Minibinder designs against phosphohistidine phosphatase SixA

The target is phosphohistidine phosphatase SixA from Oceanospirillaceae, possibly a single domain of it.

Target sequence: MKLYLMRHGEAGFNAASDFERSLTEAGVAALDRLLEREHETLRDIRLIVSSPYLRARQTAQRLAAHLGAVQLDPVGAFTPESEVTTALAALETCATDGLLLVAHQPLLGKLVATLCDGDARYPEPMLPGSIAILELDWPAAGLGVLVKKLDCF

Starting binder sequence: SREEILELMHELAAQMHEVRKAMKAVARRNGLPEPSRTSDKADVMRFLIRELGKIPEARELLEEYERLKRRFRAAIARFRQ

All structures and binding effects described here are predicted by computation, and none is measured in a laboratory.

The first design applies p.Phe72Asn to the starting binder, and predicted affinity decreases sharply. In the binder's third helix, Phe72 lies against the target's Asp137, Trp138 and Leu143. With asparagine there, the complex can no longer be modelled reliably. A small polar amide is probably a poor substitute for a broad ring on this largely nonpolar patch. The starting binder remains the current lead.

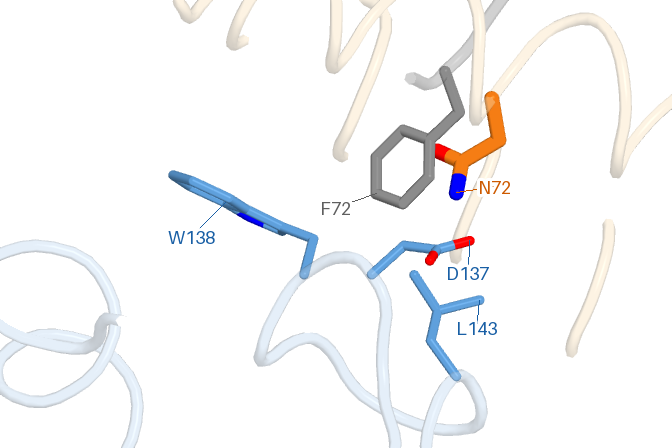
Close-up of p.Phe72Asn with target Asp137, Trp138 and Leu143, showing the old side chain in gray, the new one in orange and target residues in blue. These views use one predicted model apiece and draw its polar contacts as dashes; the description keeps to bonds found in a majority of the models.

A design combining p.Ala13Val and p.Tyr65Phe is predicted to bind worse. Ala13, in the first helix, only grazes target Ala140 and Leu143, whereas valine presses against Ala140. In the third helix, Tyr65 brushes target Leu143, but phenylalanine makes no lasting contact. Binder Phe72 also loses its packing against target Asp137. The extra bulk at position 13 may nudge the helices out of place, though the missing hydroxyl at position 65 could equally matter. Neither replacement is kept.

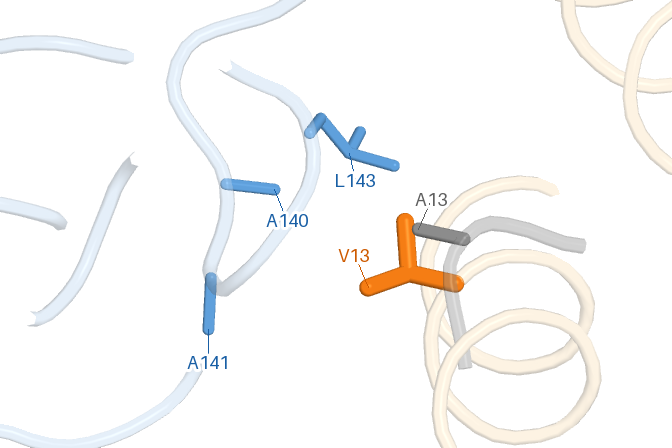
Position 13 of the binder, with p.Ala13Val shown beside target Ala140, Ala141 and Leu143.

Together, p.Phe72Leu and p.Ala77Glu are predicted to weaken binding, so the current lead stays. Leucine is hydrophobic, but it only skims target Asp137, Trp138 and Leu143, which the phenylalanine ring covers. Binder Lys41 also slips off target Val145. Position 77, in the third helix, has no stable target contact as either residue. The looser fit at position 72 is the likelier cause, although the pairing leaves that open.

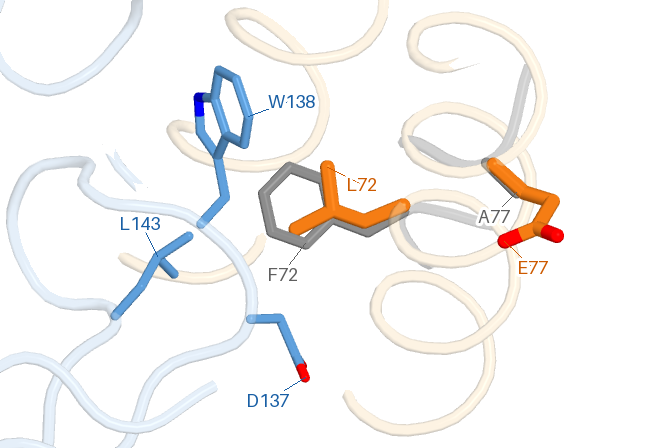
The replacements p.Phe72Leu and p.Ala77Glu, with target Asp137, Trp138 and Leu143.

With p.Arg37Leu and p.Phe79Leu, the binder is predicted to bind much worse, and both are discarded. Arg37 reaches from a binder loop to form salt bridges with target Asp117 and Glu124 and a hydrogen bond to the backbone of Tyr122. It also lies against Ala113, Cys116, Asp117, Tyr122 and Leu146. Phe79, in the third helix, rests on target Trp138. The variant yields no dependable model of the complex. Leucine can supply neither arginine's charge and hydrogen bonding nor phenylalanine's flat face, so either loss could be responsible.

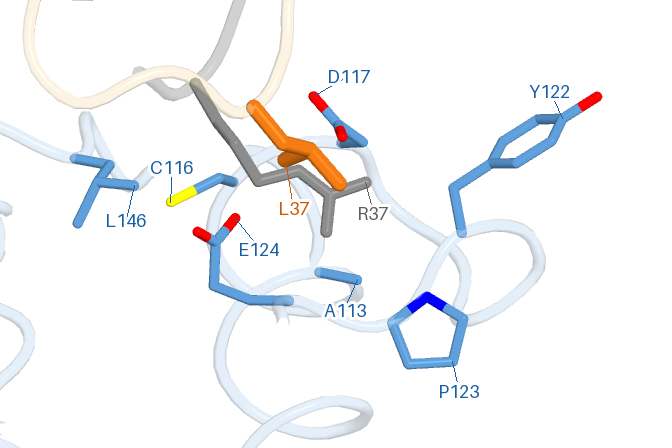
A view of p.Arg37Leu among target Ala113, Cys116, Asp117, Tyr122, Pro123, Glu124 and Leu146.

The next design carries p.Lys41Ile, and predicted affinity increases greatly. Lys41, in the second helix, sits against target Val145, yet isoleucine has no persistent contact with the target. The contacts therefore do not explain the gain. Removing a charge beside a nonpolar residue might help, or isoleucine might steady the binder's own fold. This design becomes the current lead.

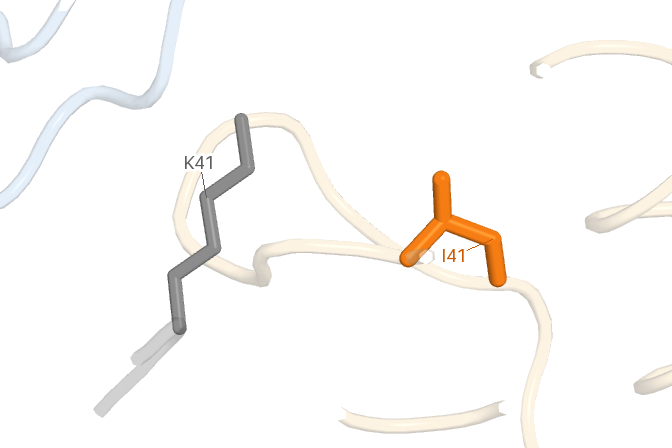
The site of p.Lys41Ile, with the old binder superimposed on the new pose and no target residue near enough to draw.

Adding p.Thr38Ile and p.Phe79Gly is predicted to weaken binding severely. In the current lead, loop residue Thr38 lies against target Leu146 and Phe79 against target Trp138. No trustworthy arrangement of the two proteins emerges for the variant. Glycine removes the ring entirely and tends to destabilize helices, while isoleucine replaces a hydroxyl with more hydrocarbon next to Arg37. The effects cannot be separated, and neither replacement is retained.

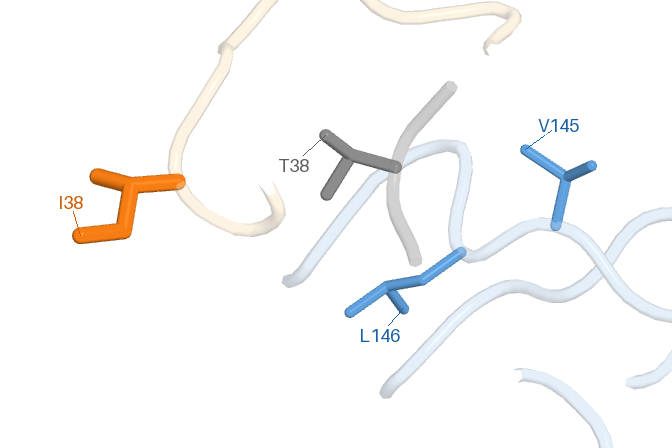
The replacement p.Thr38Ile near target Val145 and Leu146, with the variant overlaid on the earlier design's pose.

Under p.Phe72Ile, predicted affinity decreases. Isoleucine makes only glancing contact with target Asp137 and Trp138 and no longer reaches Leu143. Binder Arg73 and Ile76 also stop packing against Asp137. Binder Lys69 gains packing and a salt bridge with that aspartate, and binder Arg20 gains a hydrogen bond to the backbone of target Gly144, but these evidently do not compensate. Taken with the asparagine and leucine variants, this suggests that the site needs the size and shape of a ring. The current lead keeps Phe72.

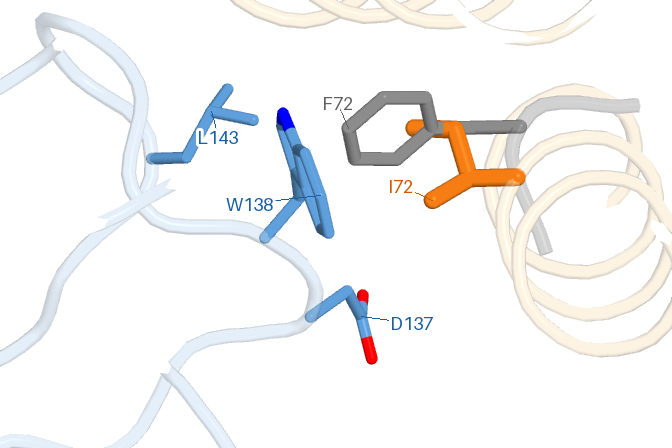
Target Asp137, Trp138 and Leu143 around the binder's p.Phe72Ile.

The pair p.Ser39Val and p.Lys69Arg is predicted to strengthen binding. Loop position 39 touches target Val145 only lightly, as either serine or valine. In the third helix, Lys69 just reaches target Asp137, whereas arginine packs against it and forms a salt bridge. Arginine's long reach and flat, charged tip suit a carboxylate and offer a plausible explanation, but the valine may contribute too. Both replacements are carried into the new current lead.

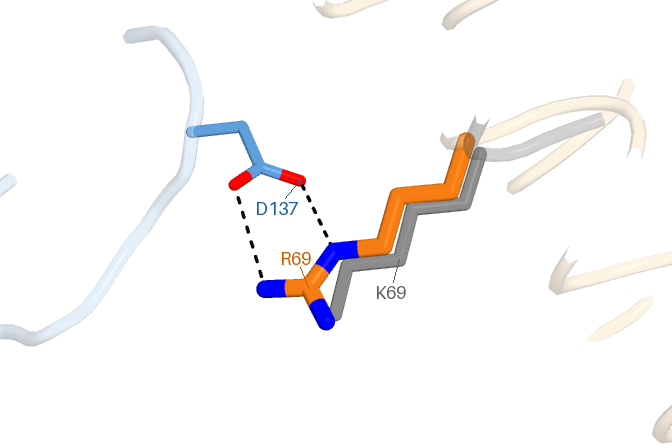
The replacement p.Lys69Arg next to target Asp137.

For p.Met45Arg with p.Arg59Gln, predicted affinity decreases steeply, and the current lead is unchanged. Neither position 45 in the second helix nor position 59 in the third holds a steady target contact, before or after. Elsewhere, binder Met16 takes over from Arg20 in packing against target Leu143. That small shift hardly accounts for the result. A charge in place of methionine may disturb packing within the binder, but this is conjecture.

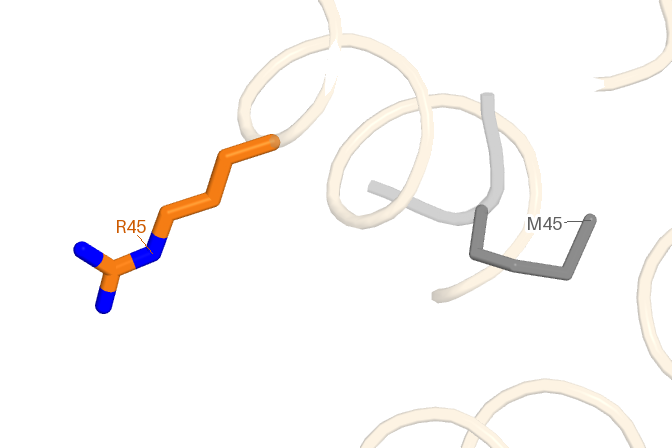
The site of p.Met45Arg, with the old binder aligned to the new pose and no target residue within drawing range.

A design with p.His17Leu is predicted to bind about as well as the current lead and is not adopted. Histidine and leucine at this first-helix position both lie against target Gly118 and Gly142. Glycines offer a surface without side chains, and covering it apparently does not require histidine's polar ring. Binder Met16 again displaces Arg20 on target Leu143, so that exchange need not be costly in itself.

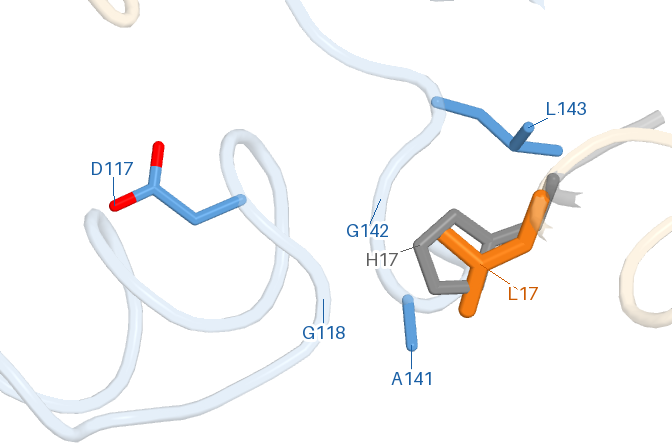
A close view of p.His17Leu with target Asp117, Gly118, Ala141, Gly142 and Leu143.

With p.Phe79Tyr, predicted affinity is essentially unchanged. Tyrosine rests on target Trp138 as phenylalanine does, and its hydroxyl adds no new interaction. Keeping an aromatic ring against the tryptophan seems sufficient, in keeping with the poor predictions for the paired designs that remove it. Phe79 stays in the current lead.

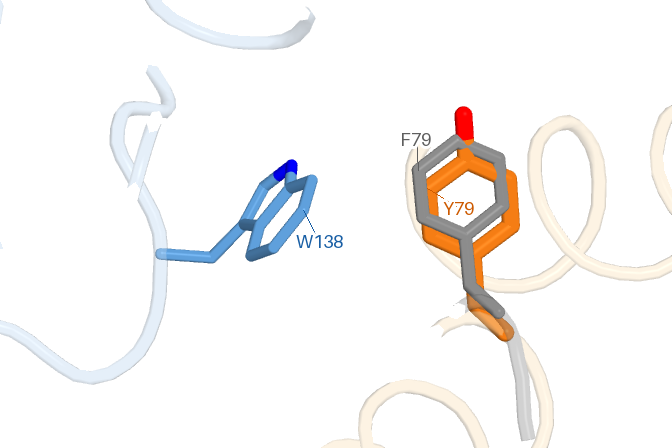
The replacement p.Phe79Tyr alongside target Trp138.

The replacement p.Val39Ala is predicted to weaken binding. Both side chains merely brush target Val145, but with alanine the neighboring binder residue Asp40 loses its packing against that valine. The branched side chain may help hold the loop in a useful shape. This hints that Val39 has a share in the earlier gain alongside Arg69, although alanine is not the original serine. Val39 is retained.

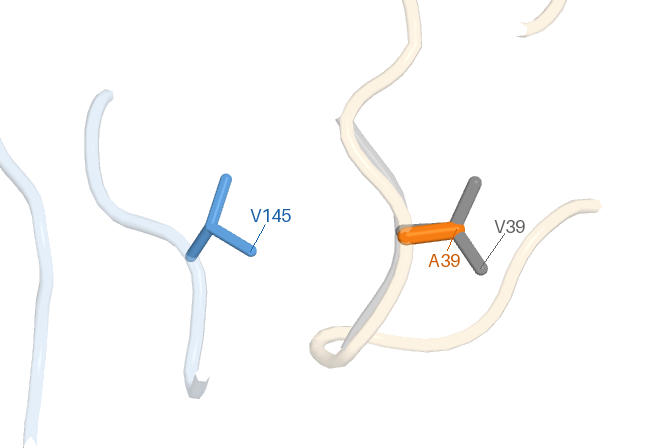
Binder position 39, showing p.Val39Ala near target Val145.

Introducing p.Ala14Pro and p.Arg50Glu leaves predicted affinity about level. These positions, in the first and second helices respectively, have no sustained target contact in either design. Proline usually strains a helix because it lacks a backbone amide hydrogen, so the neutral prediction should not be taken as evidence that it is harmless to folding. The pair is not carried forward.

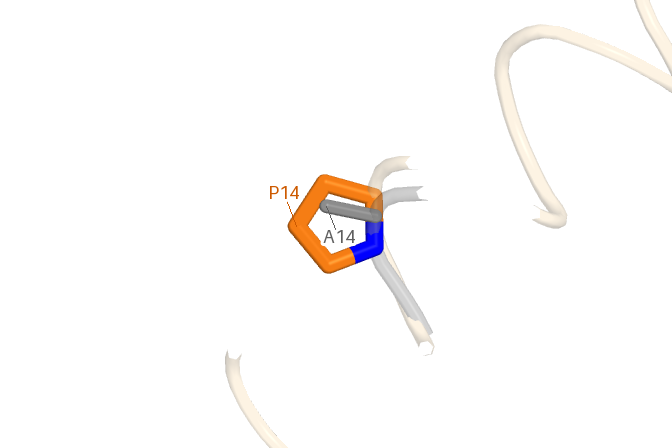
The site of p.Ala14Pro, where no target residue lies close enough to show.

A design with p.Ile76Val is predicted to bind worse. Ile76, in the third helix, spans target Asp137 and Trp138. Valine is one carbon smaller and keeps only the contact with Trp138. Binder Met16 picks up packing against target Leu143, which does not make up the difference. The full length of isoleucine seems to be needed to fill this space, and the current lead keeps it.

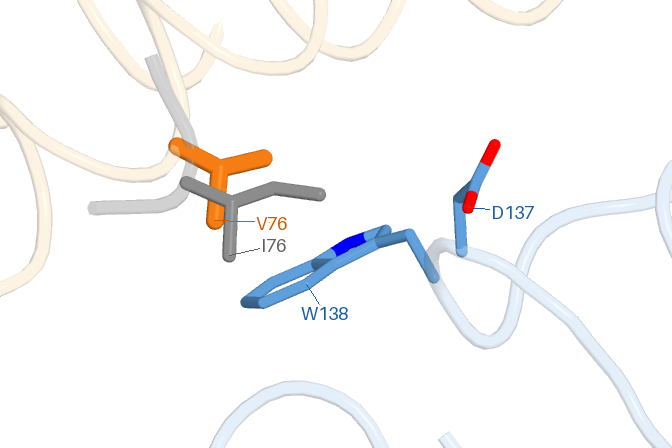
The replacement p.Ile76Val facing target Asp137 and Trp138.

Predicted affinity hardly moves with p.Ala22Arg. Neither alanine nor arginine at this first-helix position engages the target in a lasting way. The long, charged side chain presumably finds room in the solvent without finding a partner. The current lead stays as it is.

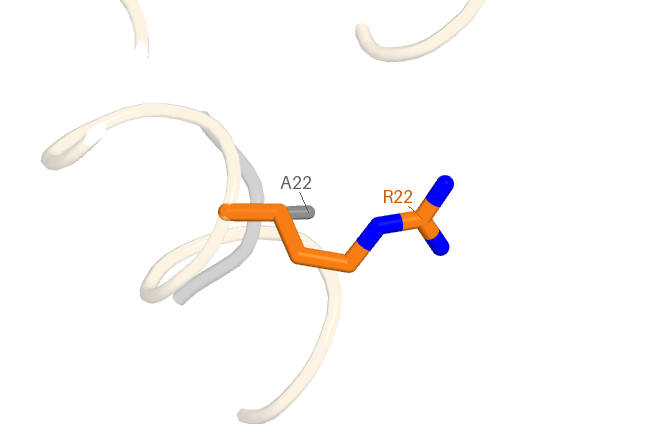
The site of p.Ala22Arg, with no target residue near enough to appear.

With p.Ala13Trp, the binder is predicted to bind far worse. Alanine sits just within reach of target Ala140 and Leu143, and the tryptophan variant gives no credible model of the complex. There is probably too little room between the first helix and this target loop for an indole ring. The earlier design containing valine here points the same way, though it carries a second replacement. Ala13 is kept.

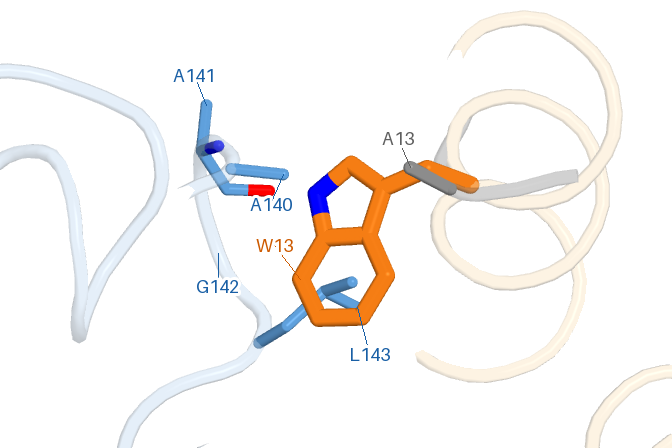
The replacement p.Ala13Trp with target Ala140, Ala141, Gly142 and Leu143, the variant being superimposed on the earlier design's pose.

On its own, p.Arg50Glu is predicted to leave binding much the same and is not adopted. Position 50 stays out of steady contact with the target, which probably explains why reversing its charge matters so little. Binder Met16 again settles against target Leu143. Since that contact appears in both neutral and weaker designs, it says little about predicted affinity.

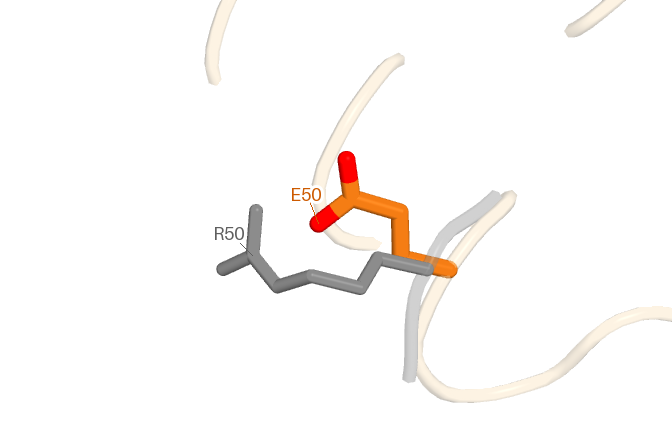
The site of p.Arg50Glu, with no target residue close enough to include.

The best design overall carries p.Ser39Val, p.Lys41Ile and p.Lys69Arg. It is predicted to bind far better than the starting binder, and its interface is modelled with confidence.

Final binder sequence: SREEILELMHELAAQMHEVRKAMKAVARRNGLPEPSRTVDIADVMRFLIRELGKIPEARELLEEYERLRRRFRAAIARFRQ

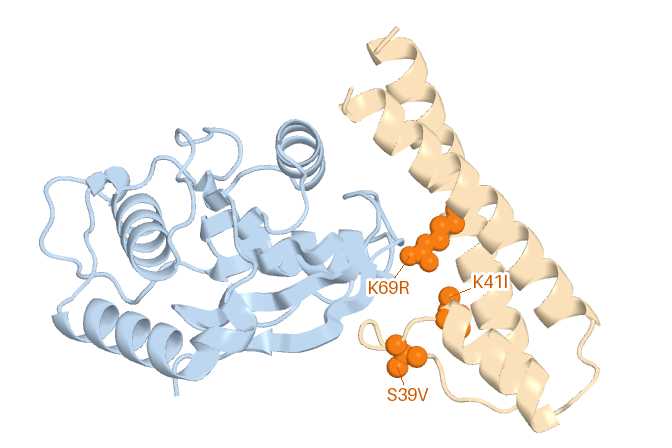
The whole final complex, with the target in pale blue, the binder in pale orange and side chains that differ from the start as orange spheres.

Against this target, the predictions favor a binder that covers the loop around Trp138 with large hydrophobic side chains. That means phenylalanine at binder position 72, isoleucine at 76 and an aromatic ring, phenylalanine or tyrosine, at 79, with Met9 joining in from the first helix. Binder Arg69 and Arg73 supply positive charge for the adjacent target Asp137.

A second cluster of contacts centers on binder Arg37, which pairs with target Asp117 and Glu124 and hydrogen bonds to the backbone of Tyr122 and, through its own backbone, to Leu146. It looks worth preserving together with Thr38, although neither is replaced alone. Nearby, the predictions favor valine at binder position 39 and, strongly, isoleucine at 41, despite their scant contact with the target. Binder His10, Arg20 and Arg80 add hydrogen bonds to target Glu92 and the backbones of Gly142 and Ala95 respectively, but their importance is untested.

Binder position 17 accepts histidine or leucine, and the charge changes tried at 22 and 50 make little predicted difference. The predictions argue against bulk at position 13, smaller or polar side chains at 72, and shortening the side chains at 39 or 76. They also caution against assuming that residues away from the target are free to change, as the combined replacements at 45 and 59 show.